Client: This site on a DUF2939 domain-containing protein from a Chthoniobacterales bacterium mixes greasy, mostly helical side chains with arginines and glutamates. How can a nanobody cover the former while accommodating the charges?

The target: MNRGSDGVSALPSTFKISFYAGTLLAAILGLWLAQLWQADKQVRLHTEHFLAQIAERDWSGAGDFIAAEYQDDWGHDRKEVLNRLHLVLRFFTSLTITPAHPQVSANAPAGWWSAKVQIAGEGSEFTREIVDRVNGVTEPFVLHWQRQSWRPWDWKLIRVSNPGLKIPERGF

The starting nanobody, numbered sequentially rather than by antibody convention: DVQLVESGGGLVQPGGSLRLSCAASESISSDDVLAWYRQGPGEQRELVAVILDEIPLYYADSVKGRFTISRDNAKNMVYLLMSNLRPEDTAVYYCNRLEAGPWGQGTQVTVSS

The two are predicted to dock like this:
């Protein structure tokens, strides 16, 4: 025994225990983060935050979720969809958006979120008509998401579809 | 600051047609949401139709299928084409930005047999 002191011998054992404990905690955290970064969880989280931004009428915040290549079933690009939402929804004094039984699927880098949507809000006869029209849509909205890079959190909305929702026709 | 002046009202028989006009004093932005309202005798003012850009967004149930809102950007005009008119369409008709004030004089439409 040429170590001289039990304190010196205990330091290597303490280091090994601390090293293995730290490695195990890092592995547990890494597995937990990997579950958090799953594509279907990211699509759900992005959709929830995007809808919250629309309900708050925060168009800058909502726009951050929309891809530059966005195109919906009604012929709107990113700028047009944000502008149309603004021009109509600005007449609401309050707005809530409630998805019914949302379903999420993902096959990275693609994902989609689907639900019937109910809205509620305060305003005039015009805003009541918008509420009735949206709530009367029988087919689910489908939000099409795409991961934009290697980063697992980097998702943007590229398309919205609903075959049951039609742009109001011109009166002739 | 934009002045909206209604015109084109008059007396018409049931089943008849009439086109109301709304003249703007300056260019109307494509972002302006424009509306026609009406107020019958002893009634509250009622929203009739709404247009954004060239797209009609709303018609009151009582006028759906009979009235058409439209817009002519070259002339700075908004129109309400009223067809198959009924006595209950008798009112003073007003044009304005949606939910804006103040109101103009309006234009009287009278449907009488």
């Amino acid at each position: 025994m040429n170590r001289g002191s039990d304190g010196v011998s205990a330091l290597p054992s303490t280091f090994k225990i601390s090293f293995y404990a730290g490695t195990l905690l890092a592995a547990i955290l890494g597995l937990w983060l990997a579950q958090l970064w799953q594509a279907d969880k990211q699509v759900r989280l992005h959709t929830e935050h995007f809808l919250a931004q629309i309900a708050e009428r925060d168009w800058s915040g909502a726009g951050d979720f929309i891809a530059a290549e966005y195109q919906d079933d009604w012929g709107h690009d990113r700028k047009e969809v944000l502008n149309r939402l603004h021009l109509v929804l600005r007449f609401f004094t309050s707005l809530t958006i409630t998805p019914a039984h949302p379903q999420v699927s993902a096959n990275a880098p693609a994902g989609w979120w689907s639900a019937k949507v109910q809205i509620a809000g305060e305003g005039s006869e015009f805003t009541r008509e918008i509420v009735d029209r949206v709530n009367g849509v029988t087919e689910p909205f489908v939000l099409h998401w795409q991961r934009q890079s290697w980063r697992p959190w980097d998702w943007k909305l590229i398309r919205v579809s609903n075959p049951g929702l039609k742009i109001p026709e011109r009166g002739f | 600051d934009v002045q909206l002046v209604e015109s084109g009202g008059g007396l018409v028989q049931p089943g008849g047609s009439l086109r109301l006009s709304c003249a703007a004093s300056e260019s109307i932005s494509s972002d302006d949401v424009l509306a026609w309202y009406r107020q019958g005798p002893g009634e509250q003012r009622e929203l009739v139709a709404v247009i954004l850009d060239e797209i009609p967004l709303y018609y009151a149930d009582s006028v759906k299928g009979r009235f058409t809102i439209s817009r002519d950007n070259a002339k700075n005009m908004v129109y309400l084409l009223m067809s198959n008119l009924r006595p209950e369409d008798t009112a003073v008709y007003y044009c304005n930005r949606l939910e804006a004030g103040p109101w103009g004089q309006g234009t009287q439409v009278t449907v009488s047999s």

Consultant: Every structure and outcome here is a model's prediction, plausible but unverified by measurement. Each step swaps binder residues in the incumbent, the best design so far.

Client: Should V50F with Y58I be considered a downgrade?

Consultant: Yes, a large predicted downgrade. In the binder's CDR2, Val50 and Tyr58 both rest against target Phe126, and Tyr58 also reaches Glu129. The variant has no reliable placement. Enlarging one side chain while removing the other's ring may spoil their shared fit.

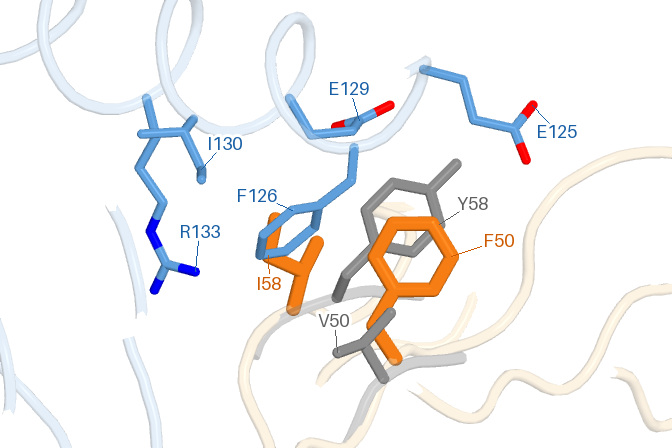
V50F and Y58I near target Phe126 and Glu129, with old side chains gray, new ones orange and target residues blue. In every panel, a dashed line is a polar contact in that particular model; the text counts only contacts that most of the models share.

Client: Explain what D31G with Y59A does to binding.

Consultant: It sharply impairs predicted binding. Binder Asp31, in CDR1, lies against target Leu87, while CDR2's Tyr59 makes no lasting contact. With both trimmed, no dependable pose emerges. Lost packing or a looser loop could be responsible.

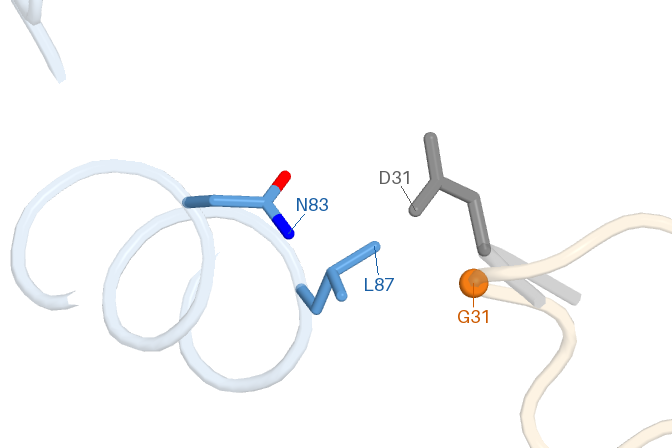
D31G beside target Asn83 and Leu87.

Client: Do I55P and E99D weaken or strengthen the association?

Consultant: They weaken it in the model, leaving the pose uncertain. Binder Ile55, in CDR2, only grazes target Arg84 and Pro168. CDR3's Glu99 leans on target Phe91 and hydrogen-bonds to Ser124. Aspartate keeps the charge but may fall short, and proline could distort CDR2.

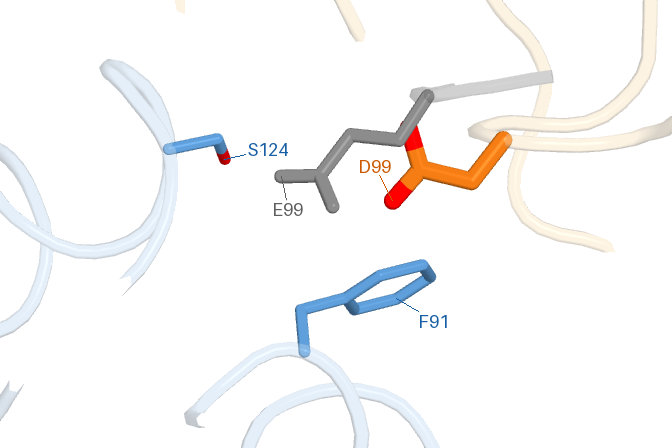
E99D beside target Phe91 and Ser124.

Client: Is V50W with E99I a downgrade?

Consultant: Yes, a severe predicted one, without a convincing pose. Tryptophan may crowd target Phe126 where valine fits, and isoleucine's side chain cannot hydrogen-bond to target Ser124.

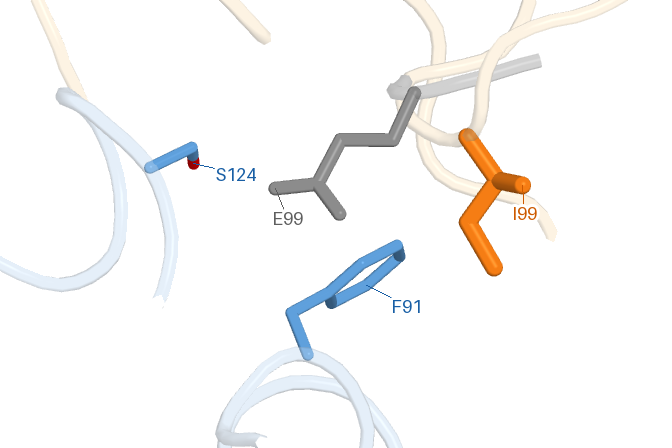
E99I overlaid on the incumbent's pose, near target Phe91 and Ser124.

Client: What do L52G and I55Y do to binding?

Consultant: They enhance predicted binding, giving a new incumbent. In CDR2, Gly52 keeps only a trace of leucine's contact with target Leu87, but Tyr55 now lies against target Arg84. Aromatic rings suit arginine's flat charged group, and glycine may allow the accompanying shift in pose.

The binder's framework Leu47 gains packing and a backbone hydrogen bond with target Glu125. There are costs: binder Asp31 leaves Leu87, Asp53 loses its salt bridge to Arg84, and Leu57 loses its backbone hydrogen bond to target Arg133, which now has binder Lys64's like charge nearby.

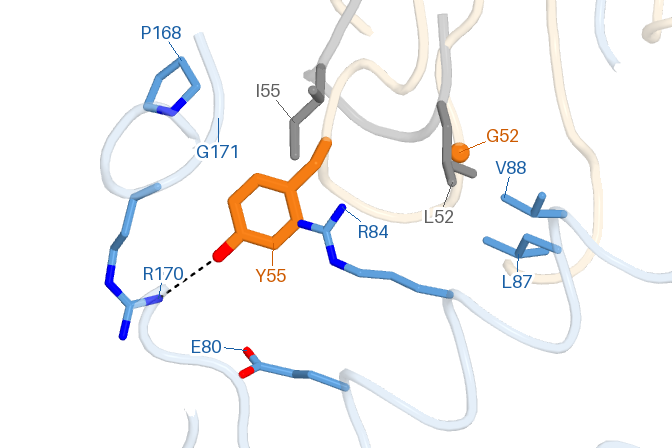
L52G and I55Y near target Arg84, Leu87 and Pro168.

Client: Do P56L and E99S weaken or strengthen the association?

Consultant: They greatly weaken it in the prediction, and no clear pose remains. Binder Pro56 just brushes target Gly171, but its rigidity may shape CDR2. Serine is probably too short to span target Phe91 and Ser124 as glutamate does.

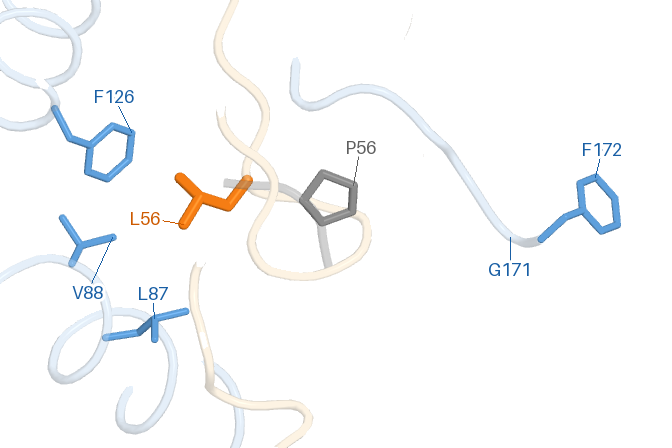
P56L near target Leu87, Gly171 and Phe172.

Client: Should G52V with Y58K count as a downgrade?

Consultant: Yes, a steep predicted downgrade, with no trustworthy placement. Binder Tyr58 now covers target Phe126, Glu129 and Arg133. Lysine might complement the glutamate, but it lacks the ring and could repel the arginine. Valine may also crowd the shifted loop near target Leu87.

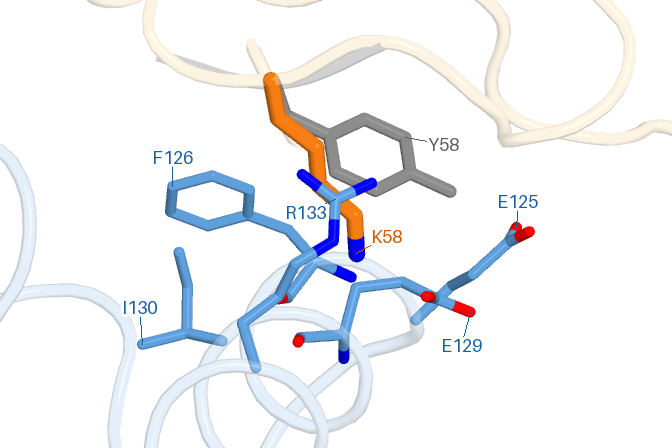
Y58K overlaid on the incumbent's pose, near target Phe126, Glu129 and Arg133.

Client: Explain the effect of D31N with Y55F.

Consultant: Predicted binding is essentially unchanged, so the incumbent stays. Binder Asn31 preserves aspartate's hydrogen bond to target Arg90, which uses the backbone. Phe55 still meets target Arg84 and adds Glu80 and Arg170. In this pose, the ring seems to matter more than its hydroxyl.

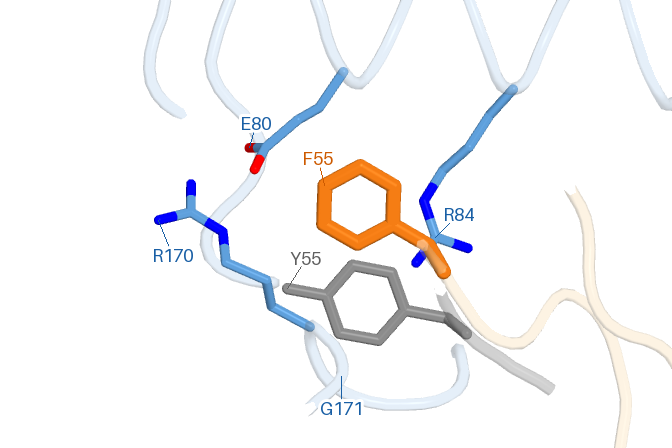
Y55F near target Glu80, Arg84 and Arg170.

Client: Do D31Q and Y59I weaken or strengthen the association?

Consultant: They strengthen it in the model, and both carry forward. Binder Gln31 retains the backbone bond to target Arg90 and adds a hydrogen bond to His86, plausibly through its longer reach. Ile59 keeps the backbone bond that Tyr59 by now makes to target Arg133, and adds nonpolar contact with Pro168.

Nearby, binder Pro56 gains a backbone hydrogen bond to target Arg84 and contact with Pro168, while binder Leu57 settles against target Leu87. The credit cannot be divided between the swaps.

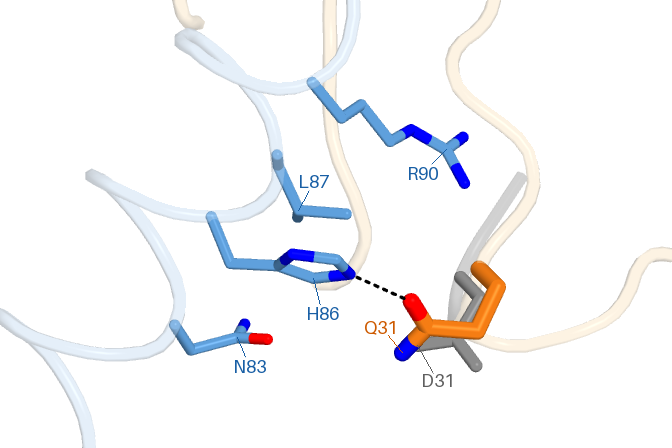
D31Q near target His86, Leu87 and Arg90.

Client: Is G52W with E99T a downgrade?

Consultant: Yes, a major predicted one, with the pose unresolved. Tryptophan adds great bulk where binder Gly52 skims target Leu87, and threonine probably lacks glutamate's reach toward target Phe91 and Ser124.

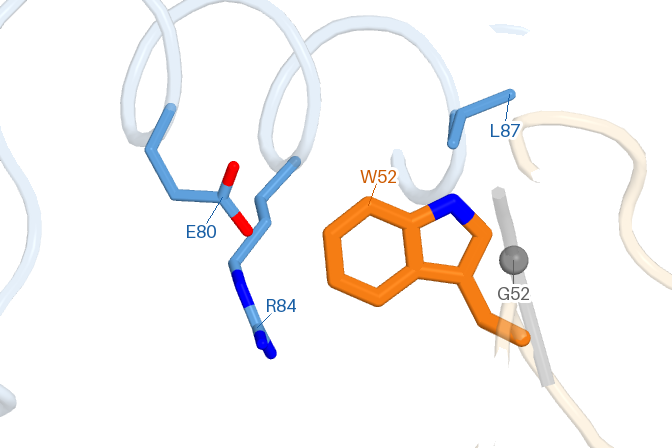
G52W near target Glu80, Arg84 and Leu87.

Client: What do Y55L and L57G do to binding?

Consultant: They badly impair predicted binding, leaving no credible pose. In this incumbent, Tyr55 lies against target Arg84 and Arg170 and hydrogen-bonds to Asn83 and the Arg84 backbone. Binder Leu57 nestles among target Arg84, Leu87, Val88 and Phe126. The swaps remove a ring, its hydroxyl and a hydrophobic plug together.

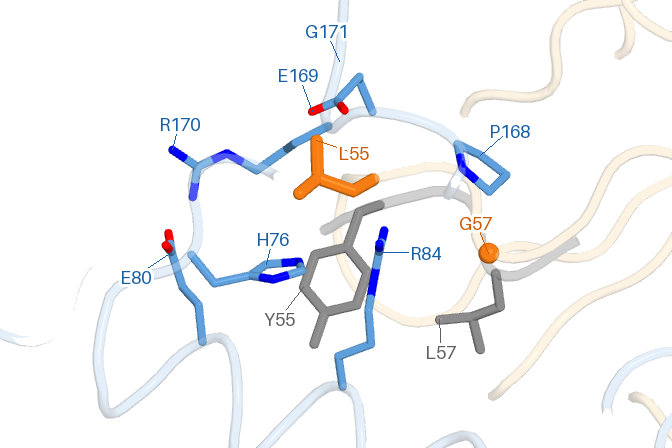
Y55L and L57G overlaid on the incumbent's pose, near target Arg84 and Arg170.

Client: Do G52Q and Y55F weaken or strengthen the association?

Consultant: They weaken it greatly in the model, which finds no firm placement. Phenylalanine is tolerated in the earlier step, so glutamine crowding near target Leu87 is a suspect. However, binder Tyr55 has since gained hydrogen bonds, so its hydroxyl may now matter too.

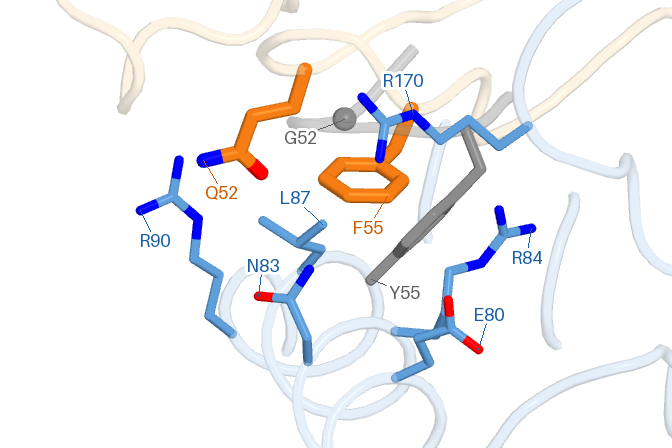
G52Q and Y55F near target Asn83, Arg84 and Leu87.

Client: Should Y55V with L57N be considered a downgrade?

Consultant: Yes, a large predicted downgrade, with no settled pose. Valine offers the target's arginines no ring, and asparagine brings a polar amide to the greasy patch around target Leu87, Val88 and Phe126.

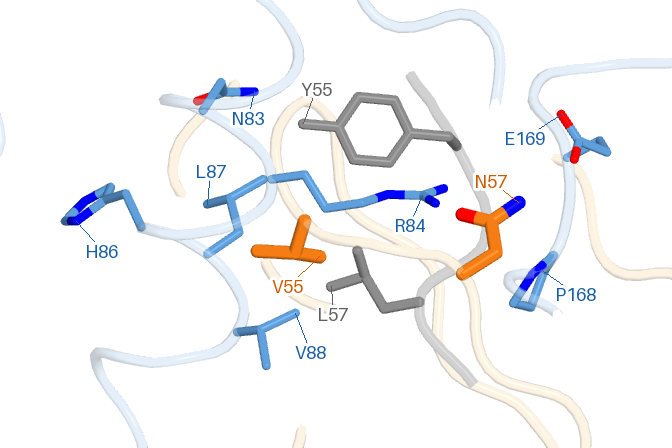
Y55V and L57N overlaid on the incumbent's pose, near target Arg84, Leu87 and Val88.

Client: Explain what E54Y with E99I does.

Consultant: It strongly impairs predicted binding. Replacing CDR2's Glu54 removes a like charge near target Glu80, but the tyrosine only grazes target Arg170. Binder Ile99 loses the Ser124 hydrogen bond and scarcely reaches Phe91, and binder Val33 loses contact with target Leu87. These losses apparently outweigh any relief from repulsion.

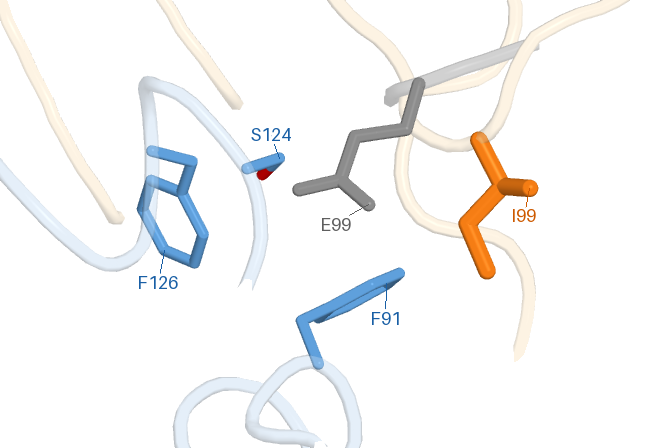
E99I near target Phe91, Ser124 and Phe126.

Client: Do Y55Q and E99Y weaken or strengthen the association?

Consultant: They weaken it greatly in the prediction, and the placement is unclear. Glutamine can hydrogen-bond but lacks an aromatic face for target Arg84 and Arg170. Tyrosine could suit target Phe91, yet may not fit while reaching Ser124.

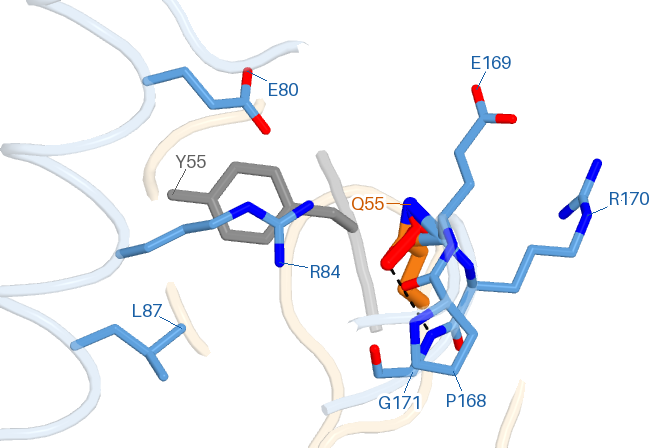
Y55Q near target Arg84, Pro168 and Arg170.

Client: Which design comes out best?

Consultant: The one carrying D31Q, L52G, I55Y and Y59I. It is predicted to be far better than the start, with a moderately confident interface.

Its sequence: DVQLVESGGGLVQPGGSLRLSCAASESISSQDVLAWYRQGPGEQRELVAVIGDEYPLYIADSVKGRFTISRDNAKNMVYLLMSNLRPEDTAVYYCNRLEAGPWGQGTQVTVSS

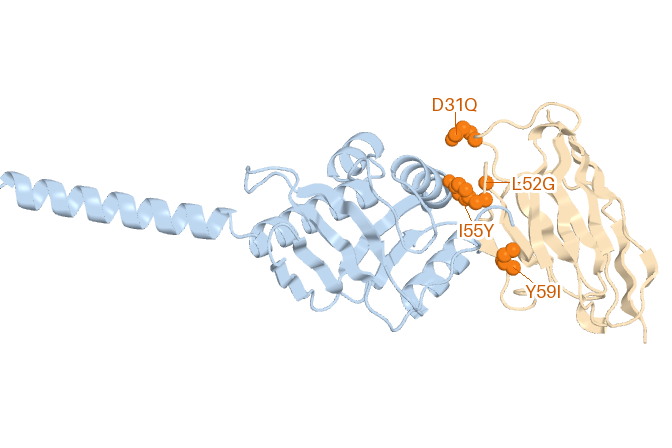
The final complex, with target pale blue, binder pale orange and side chains that differ from the start as orange spheres.

Client: What does this target want from a binder?

Consultant: The predictions favor hydrophobic cover for target Leu87, Val88, Phe91 and Phe126, supplied by binder Val33, Leu47, Val50, Leu57 and Leu98. At the charged border, they favor binder Tyr55 against target Arg84 and Arg170, and Tyr58 across Phe126, Glu129 and Arg133. Binder Gln31 and Glu99 supply long polar side chains for target His86 and Ser124, Pro56 and Ile59 cover target Pro168, and framework Asp61 forms a salt bridge with target Arg133.

Because the swaps come in pairs, individual preferences remain inferences. The predictions argue against bulky rings at binder position 50, refilling 52 once it is glycine, losing the rings at 55 or 58, shrinking or polarizing Leu57, and replacing Glu99.